# Antibody replacements at the surface of a Vibrio enzyme

The target is a putative quinol monooxygenase from Vibrio.

Target sequence: MSKVILQGHILVPDNDLEAVTQALVVHKELTLEEPGCIVFRVSQSSLQPNRFEVYEEFTSREAFEAHQQRVKTSE

Starting antibody Fv, numbered sequentially along each chain: VH: QVQLQQSGPELVRPGVSVKISCKGSGYTFDNYFMHWVKQSHAKSLEWIGVFMVIGSLTNYNQKFKGRATMTVDKSSSTAYMELARLTSEDSAIYYCARKPEDWESLTIFAYWGQGTSVTVSS VL: DIVLTQSPASLAVSLGQRATISCRASESVSYDGLNLFNWFQQKPGQPPKLLISAASILQSGVPARFIGSGSGTDFSLNIHPVEEDDTAMYFCQQKVNKLVTFGGGTKLEIK

Co-folded model of the target and the binder:
């Protein structure tokens, strides 16, 4: 099975920043619990507080698709 | 109200299998992880594994891999854990446990079944 | 596997005093700024109950006299003042690297 690697960033409007930061704690815990998740890192830029760097690794495309489905249904 | 109802006590001989059920109610079953935990006579806790219902993905504690099998039946909202080739060391209470709803997301392993006692005797 | 060592194995505390339970991990249980570390209470005949998540986040319905602290490898649960209802087993748990392990437990009795 081919590992899936994703890297990028998200930009959060300033008035959403506190709510998104709190939601990320739960999102990280749930994602790290997924059997198919190898790495899930989200870090806030110290220079640009509304920017979050994201790095993810999943064991397979099927694992990544399961993750996407879980995130979609939990919102 | 979330409830996890487990099957009743099992008394079995060494070498056979046991299959424990855990029926969930009061939540959307498909959106959750189901964990299984063993609590032995000395009250020590051992994690068996986790089943992610979306995608039917599993992760097992290596100690139980090859002997424990976790499955789900979505139509009845029931999770199962089958443990094969039982020995006296498998005599324990077995729990299912799941994570809360998203709006109660600060709790992890928040809902536990009542436990299923398994006794392996020769 | 990450080994969690709890101390003491049992402790008896007078009503109204402070109980301190320690849990040491063989490796860091921090991941990406998050302590993947929980405290559970288990009363006789009941399943475990989650008290504290992420080392210090108090769960809904748990009294503020329960205080979790620590990071990395060293964690503690403080209960002050202790009440009769606190008689139970207490377990620490970590879940770094998808391998959940528990501490050996601490029995708390109120004198």
């Amino acid at each position: 099975m081919s590992k899936v690697i994703l890297q990028g960033h998200i930009l959060v409007p300033d008035n959403d920043l506190e709510a998104v930061t709190q939601a990320l704690v739960v999102h990280k815990e749930l994602t790290l619990e997924e059997p198919g998740c190898i790495v899930f890192r989200v870090s806030q830029s110290s220079l640009q507080p509304n920017r979050f760097e994201v790095y993810e690794e999943f064991t397979s495309r099927e694992a990544f698709e399961a993750h996407q489905q879980r995130v979609k249904t939990s919102e | 109200q979330v409830q996890l109802q487990q099957s009743g006590p099992e008394l079995v001989r060494p070498g056979v299998s046991v299959k424990i059920s855990c029926k969930g109610s009061g939540y959307t079953f498909d959106n959750y992880f189901m964990h299984w935990v063993k609590q032995s006579h000395a009250k020590s806790l051992e994690w068996i594994g986790v089943f992610m219902v979306i995608g039917s993905l599993t992760n097992y504690n290596q100690k139980f891999k090859g002997r424990a099998t976790m499955t789900v039946d979505k139509s009845s909202s029931t999770a199962y854990m089958e443990l094969a080739r039982l020995t006296s060391e498998d005599s324990a209470i077995y729990y299912c446990a799941r994570k809360p709803e998203d709006w109660e997301s600060l709790t992890i392993f928040a809902y536990w079944g009542q436990g299923t006692s398994v006794t392996v005797s020769s | 596997d990450i080994v969690l060592t709890q101390s003491p194995a049992s402790l008896a505390v007078s009503l109204g005093q402070r109980a301190t339970i320690s849990c040491r991990a063989s490796e860091s249980v921090s991941y990406d700024g998050l302590n993947l570390f929980n405290w559970f209470q288990q009363k006789p005949g009941q399943p475990p109950k989650l008290l504290i998540s992420a080392a210090s986040i108090l769960q809904s319905g748990v009294p503020a006299r329960f205080i979790g602290s620590g990071s990395g490898t060293d964690f503690s649960l403080n209960i002050h003042p202790v009440e009769e209802d606190d008689t139970a087993m207490y377990f620490c748990q970590q879940k770094v690297n998808k391998l959940v392990t528990f501490g050996g437990g601490t029995k708390l009795e109120i004198k």

Structures and binding changes alike are computed rather than measured, and reflect how a model rates each variant's interface.

## Round 1: heavy-chain T58I and light-chain L36V

With T58I in CDR-H2 and L36V in CDR-L1, predicted binding is far weaker than for the starting design, which remains the incumbent. Heavy-chain position 58 only grazes target Pro35 with either side chain. Light-chain Leu36 packs against target Leu32, a contact the shorter valine loses. New packing elsewhere, from light-chain Tyr31 to target Phe40 and light-chain Lys95 to target Glu33, does not compensate. The lost hydrophobic contact is a plausible cause, though neither replacement is tested alone.

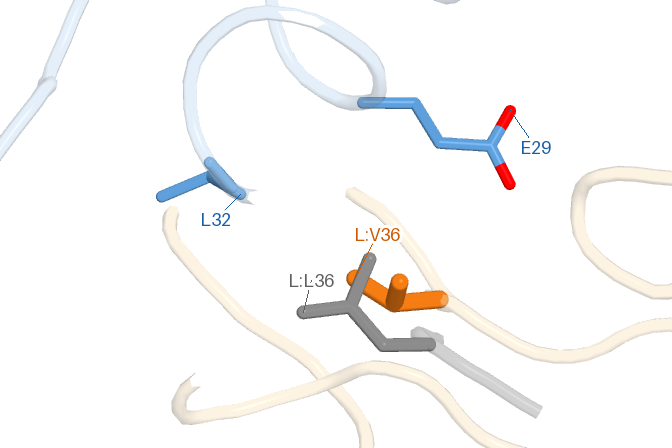
Light-chain L36V near target Glu29 and Leu32, with the old side chain gray, the new one orange and target residues blue. Only one of the repeated predictions is pictured each time, with dashes for its possible hydrogen bonds; the text follows the consensus of the predictions, so the two can differ.

## Round 2: light-chain K98I

The K98I variant, altered in CDR-L3, is predicted to bind more weakly. Light-chain Lys98 hydrogen-bonds to the backbone of target Leu32, Glu34 and Cys37, where a helix ends in a loop, and also packs on Cys37. Backbone carbonyls make good partners for a lysine amine. Isoleucine has no side-chain donor and keeps no stable contact, and heavy-chain Lys99 also slips off target Leu30.

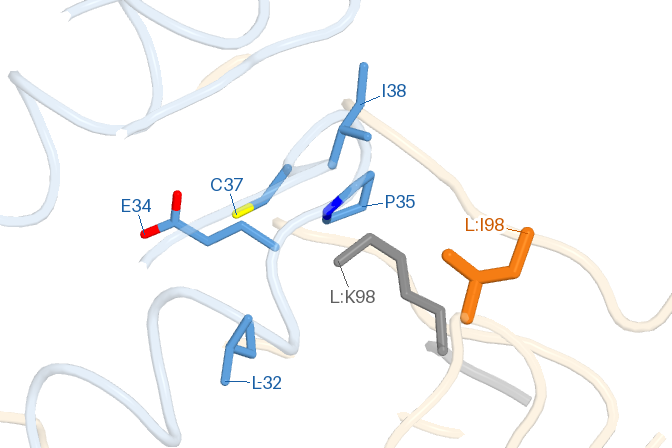
Light-chain K98I with target Leu32, Glu34, Pro35, Cys37 and Ile38.

## Round 3: heavy-chain D102G

D102G in CDR-H3 leaves predicted binding essentially unchanged, so the incumbent stays. The aspartate only brushes target Ser74, and the glycine only brushes target Val26. This side chain appears to contribute little.

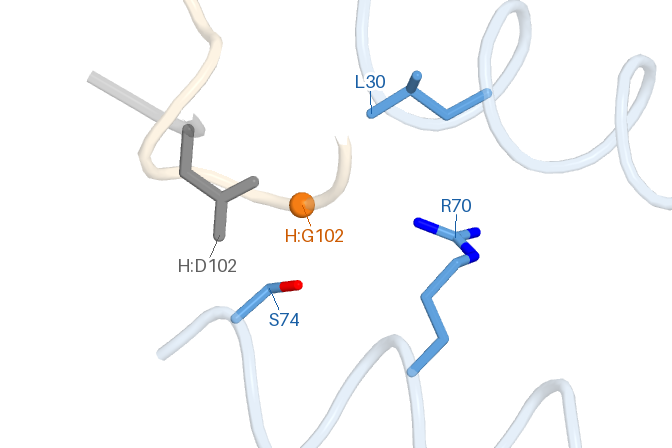
Heavy-chain D102G with target Leu30, Arg70 and Ser74, the old binder laid onto the new pose.

## Round 4: heavy-chain G55D

The modelled interface deteriorates with G55D in CDR-H2. Glycine lies at the edge of contact with Ala66 on a target helix. Aspartate packs against that alanine, but heavy-chain Leu57 loses its hold on target Ala63. A carboxylate is a poor match for a methyl group, and the added bulk may nudge the antibody loop aside.

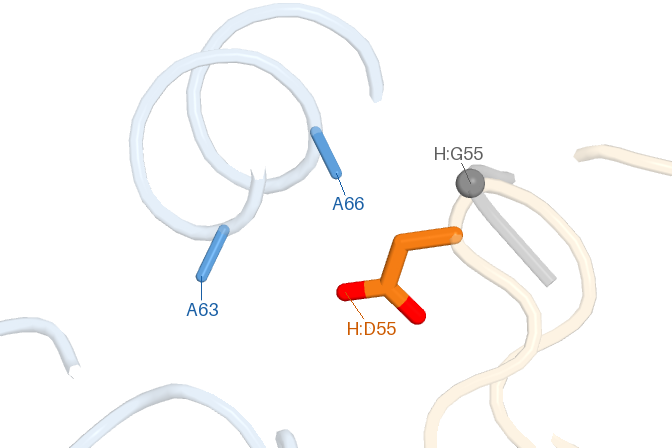
Heavy-chain G55D beside target Ala63 and Ala66.

## Round 5: heavy-chain G55I and light-chain L36Y

Combining G55I with L36Y makes predicted binding much weaker. The model cannot place this variant reliably, so its contacts are unknown. Both replacements add bulk, one beside target Ala66 and the other where leucine meets target Leu32. Crowding at either site could be responsible.

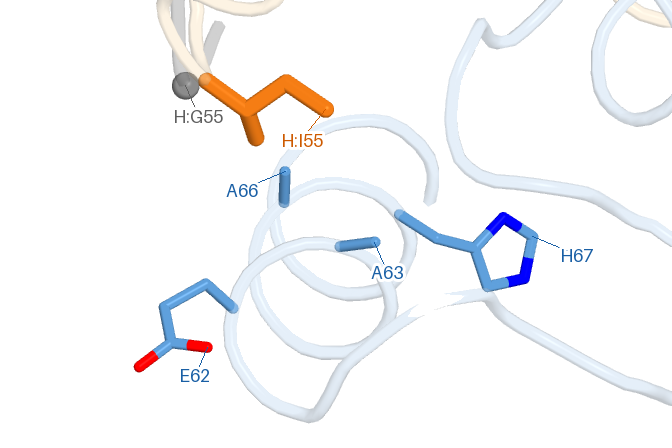
Heavy-chain G55I with target Glu62, Ala63, Ala66 and His67, the variant laid onto the earlier design's pose.

## Round 6: heavy-chain M52A and D102Y

A variant carrying M52A in CDR-H2 and D102Y in CDR-H3 is predicted to bind more weakly. Heavy-chain Met52 spans the target's loop at Glu34 and Pro35 and its helix at Ala66 and Arg70. Alanine reaches only Pro35, while the new tyrosine finds no lasting partner. Heavy-chain Ile54 gains a backbone hydrogen bond to target Arg70, and heavy-chain Lys99 a salt bridge to target Glu29, but these fall short. Lost methionine packing is the likelier cause, although the pairing prevents a firm assignment.

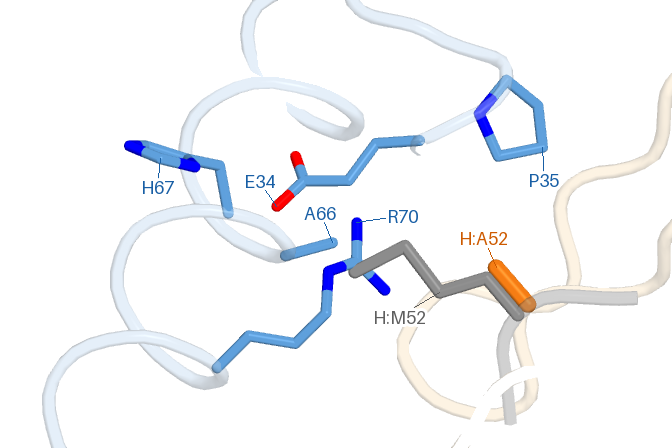
Heavy-chain M52A with target Glu34, Pro35, Ala66, His67 and Arg70.

## Round 7: heavy-chain S105Y and light-chain D32Y

With S105Y in CDR-H3 and D32Y in CDR-L1, the modelled interface deteriorates sharply, and no dependable pose emerges. In the incumbent, heavy-chain Ser105 hardly reaches target Val26. Light-chain Asp32 does much more: it packs on target Lys28 and Arg41, forms a salt bridge and a backbone hydrogen bond with Lys28, and hydrogen-bonds to the backbone of target Val42. Removing a compact acid from this basic site is probably costly, though the heavy-chain tyrosine may share the blame.

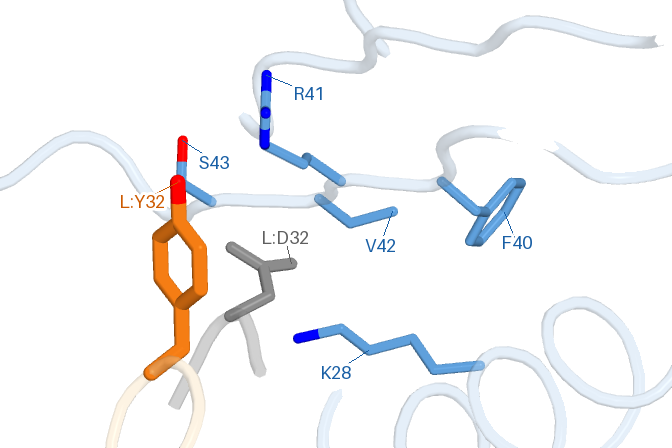
Light-chain D32Y with target Lys28, Phe40, Arg41, Val42 and Ser43, the variant laid onto the earlier design's pose.

## Round 8: heavy-chain I54F and G55F

Predicted binding is far weaker with I54F and G55F together in CDR-H2. Heavy-chain Ile54 rests on the target helix at Ala66, Gln69 and Arg70, with heavy-chain Gly55 just skimming Ala66. The variant's placement is too uncertain to show new contacts, but adjacent aromatic rings may be more than this helix face can accommodate.

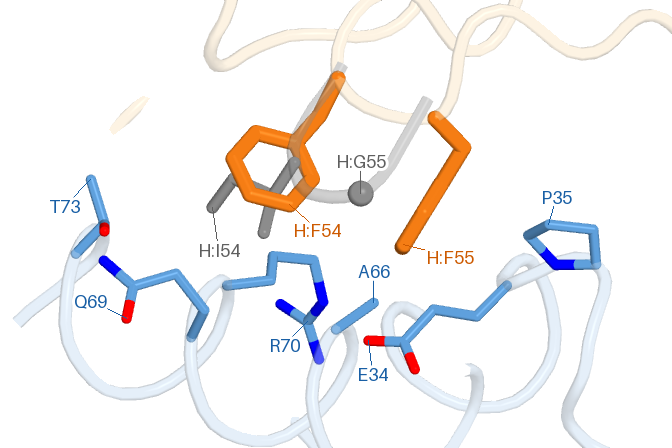
Heavy-chain I54F and G55F with target Glu34, Pro35, Ala66, Gln69, Arg70 and Thr73.

## Round 9: heavy-chain M52D

M52D alone gives weaker predicted binding. The aspartate keeps the contact with target Pro35 and forms a salt bridge with target Arg70, but gives up methionine's packing on Glu34, Ala66 and Arg70. Light-chain Asp32 also stops packing on target Lys28. An added charge pair apparently cannot stand in for a long, flexible, nonpolar side chain here.

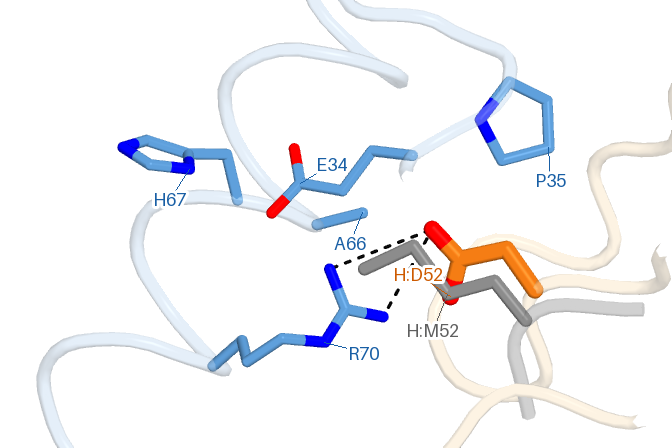
Heavy-chain M52D with target Glu34, Pro35, Ala66, His67 and Arg70.

## Round 10: heavy-chain F33Q and D102L

The modelled interface deteriorates when F33Q in CDR-H1 accompanies D102L in CDR-H3. Heavy-chain Phe33 lies against target Glu33, Glu34 and Arg70, whose side chains offer nonpolar stems despite their charged tips. Glutamine retains only Glu34. The new leucine packs on target Val26, but that seems too little to offset the missing ring, although their separate effects are unknown.

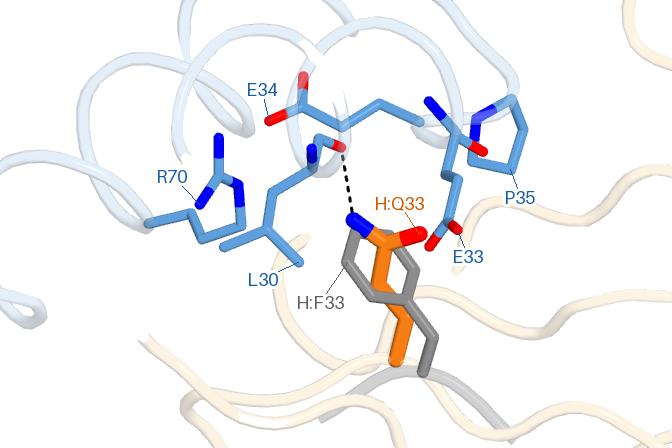
Heavy-chain F33Q with target Leu30, Glu33, Glu34, Pro35 and Arg70.

## Round 11: heavy-chain M52R

The M52R variant is predicted to bind far more weakly. It settles into no trustworthy pose, so any explanation is an inference. Arginine would bring extra bulk and a positive charge into the space methionine fills beside target Arg70. Together with the alanine and aspartate variants, this suggests a preference for an uncharged side chain of about methionine's size.

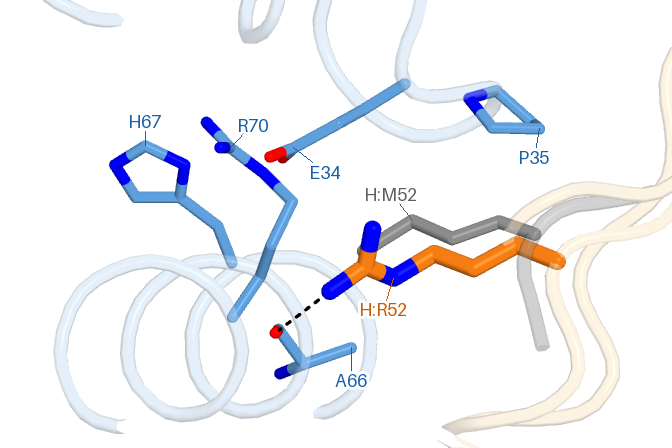
Heavy-chain M52R with target Glu34, Pro35, Ala66, His67 and Arg70.

## Round 12: heavy-chain T58P and light-chain V96G

T58P in CDR-H2 and V96G in CDR-L3 together weaken predicted binding. The contacts do not explain why: heavy-chain position 58 still only grazes target Pro35, and light-chain position 96 has no regular partner before or after. Proline restricts a backbone and glycine loosens it, so a change in loop shape is possible.

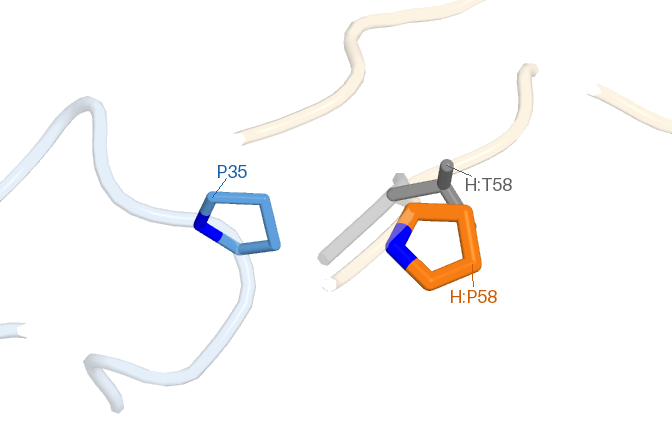
Heavy-chain T58P near target Pro35.

## Round 13: light-chain K98F

With K98F, the antibody is predicted to bind more weakly. Phenylalanine packs on target Leu32, Cys37 and Ile38, but cannot make lysine's hydrogen bonds to the target backbone. Since isoleucine also loses ground here, those polar bonds seem to matter more than hydrophobic coverage.

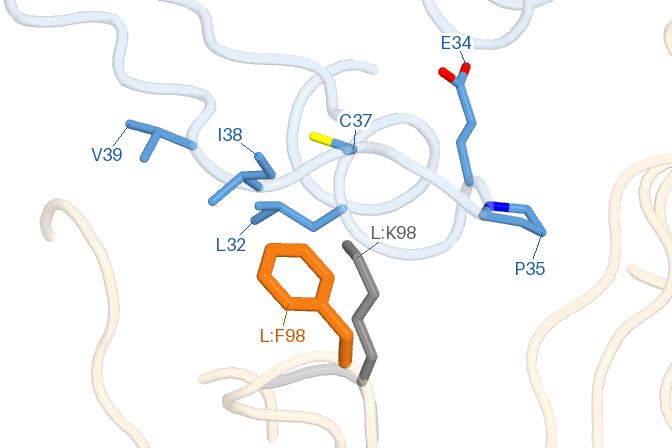
Light-chain K98F with target Leu32, Glu34, Pro35, Cys37, Ile38 and Val39.

## Round 14: heavy-chain F109R

F109R in CDR-H3 gives stronger predicted binding, and this variant becomes the incumbent. Neither phenylalanine nor arginine contacts the target consistently, so the changes show up in neighbouring residues. Heavy-chain Glu101 now packs on target Leu30 and hydrogen-bonds to target Ser74, and heavy-chain Ile108 packs on target Val26, while heavy-chain Lys99 leaves Leu30. The replacement probably acts indirectly, by repositioning CDR-H3 against the target's helices.

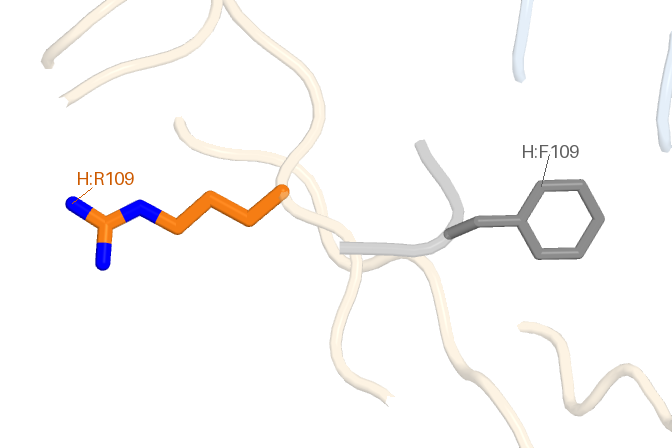
Heavy-chain F109R, the old binder laid onto the new pose, with no target residue close enough to be drawn.

## Round 15: heavy-chain E104R

Adding E104R in CDR-H3 leaves predicted binding about level with the F109R incumbent, which is retained. The glutamate has no stable target contact, whereas arginine packs on target Glu75, though without a salt bridge. Meanwhile heavy-chain Glu101 loses its hydrogen bond to target Ser74, so gain and loss may cancel.

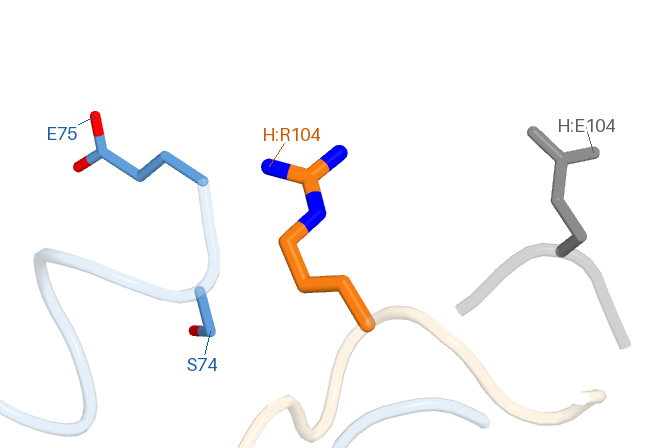
Heavy-chain E104R with target Ser74 and Glu75, the old binder laid onto the new pose.

## Round 16: heavy-chain P100E and light-chain L99Q

The modelled interface improves with P100E in CDR-H3 and L99Q in CDR-L3, and both join F109R in the incumbent. Neither original residue holds the target. The new glutamate only brushes target Leu30, and the glutamine stays out of steady contact.

Elsewhere, heavy-chain Asn31 now packs on target Arg70 and hydrogen-bonds to its backbone, and heavy-chain Trp103 packs on target His27. In exchange, heavy-chain His35 stops packing on target Glu33, heavy-chain Glu101 loses its bond to target Ser74, and heavy-chain Ile108 leaves target Val26. Removing proline may let CDR-H3 settle differently, but neither replacement can be credited alone.

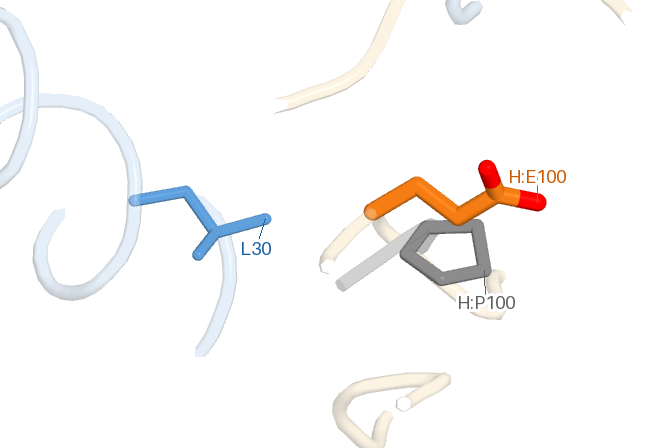
Heavy-chain P100E near target Leu30.

## Round 17: heavy-chain I54N and E101Y

With I54N in CDR-H2 and E101Y in CDR-H3, predicted binding is weaker than the incumbent's. Asparagine keeps isoleucine's contact with target Arg70 but loses Ala66 and Gln69. Tyrosine preserves glutamate's packing on target Val26 and Leu30 but cannot form its salt bridge with Arg70.

Heavy-chain Trp103 also moves off target Ala23, Val26 and His27 and onto Glu75. Heavy-chain Asn31 gains a hydrogen bond to target Ser74, and heavy-chain His35 packs on target Glu33 again, without making up the difference. Either replacement could account for the decline.

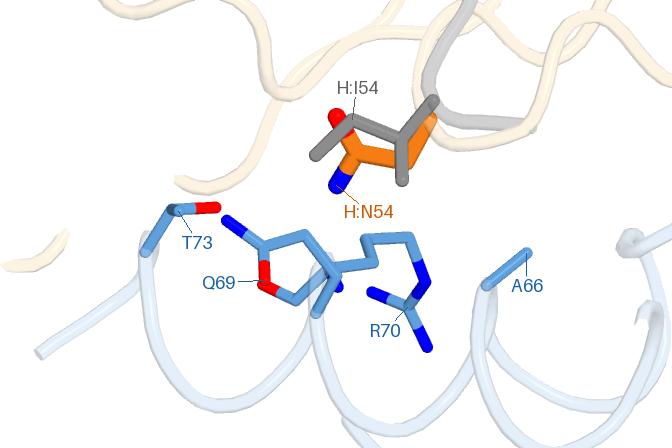
Heavy-chain I54N with target Ala66, Gln69, Arg70 and Thr73.

## The resulting design

The best design overall carries heavy-chain P100E and F109R with light-chain L99Q. It is predicted to bind far more tightly than the starting antibody, and its interface is modelled with confidence.

Final sequence: VH: QVQLQQSGPELVRPGVSVKISCKGSGYTFDNYFMHWVKQSHAKSLEWIGVFMVIGSLTNYNQKFKGRATMTVDKSSSTAYMELARLTSEDSAIYYCARKEEDWESLTIRAYWGQGTSVTVSS VL: DIVLTQSPASLAVSLGQRATISCRASESVSYDGLNLFNWFQQKPGQPPKLLISAASILQSGVPARFIGSGSGTDFSLNIHPVEEDDTAMYFCQQKVNKQVTFGGGTKLEIK

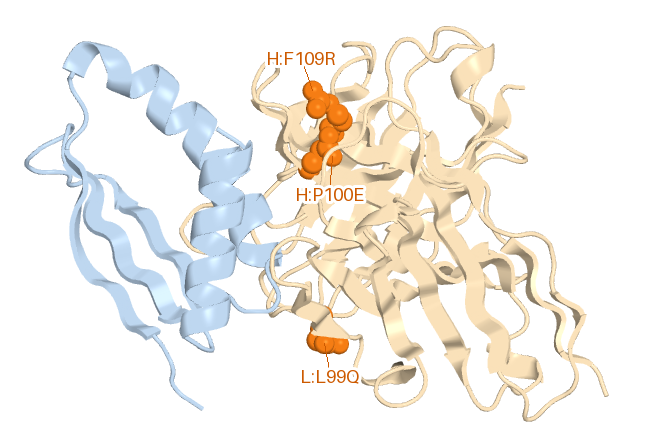
The whole final complex, with the target pale blue, the binder pale orange and side chains that differ from the start shown as orange spheres.

## What the predictions favor

Around target Glu33 to Pro35 and the helix bearing Ala66 and Arg70, the predictions favor well-fitted nonpolar side chains: heavy-chain Phe33, Met52 and Ile54, with room left by Gly55. Light-chain Leu36 similarly suits target Leu32.

Polar anchors need matching chemistry. Light-chain Lys98 donates hydrogen bonds to the target backbone from Leu32 to Cys37, light-chain Asp32 pairs with target Lys28, and heavy-chain Glu101 pairs with target Arg70. In the final model, heavy-chain Lys99 and light-chain Lys95 meet target Glu33 with complementary charge, while heavy-chain Trp103, Leu106 and Ile108 cover the target helix from Gln22 to Leu30.

The predictions discourage charge at heavy-chain position 52, added bulk at heavy-chain position 55 and hydrophobic substitutes for light-chain Lys98. They favor keeping the established contacts and exploring nearby positions with little direct contact, especially in CDR-H3, where a replacement may help its neighbours sit better on the target.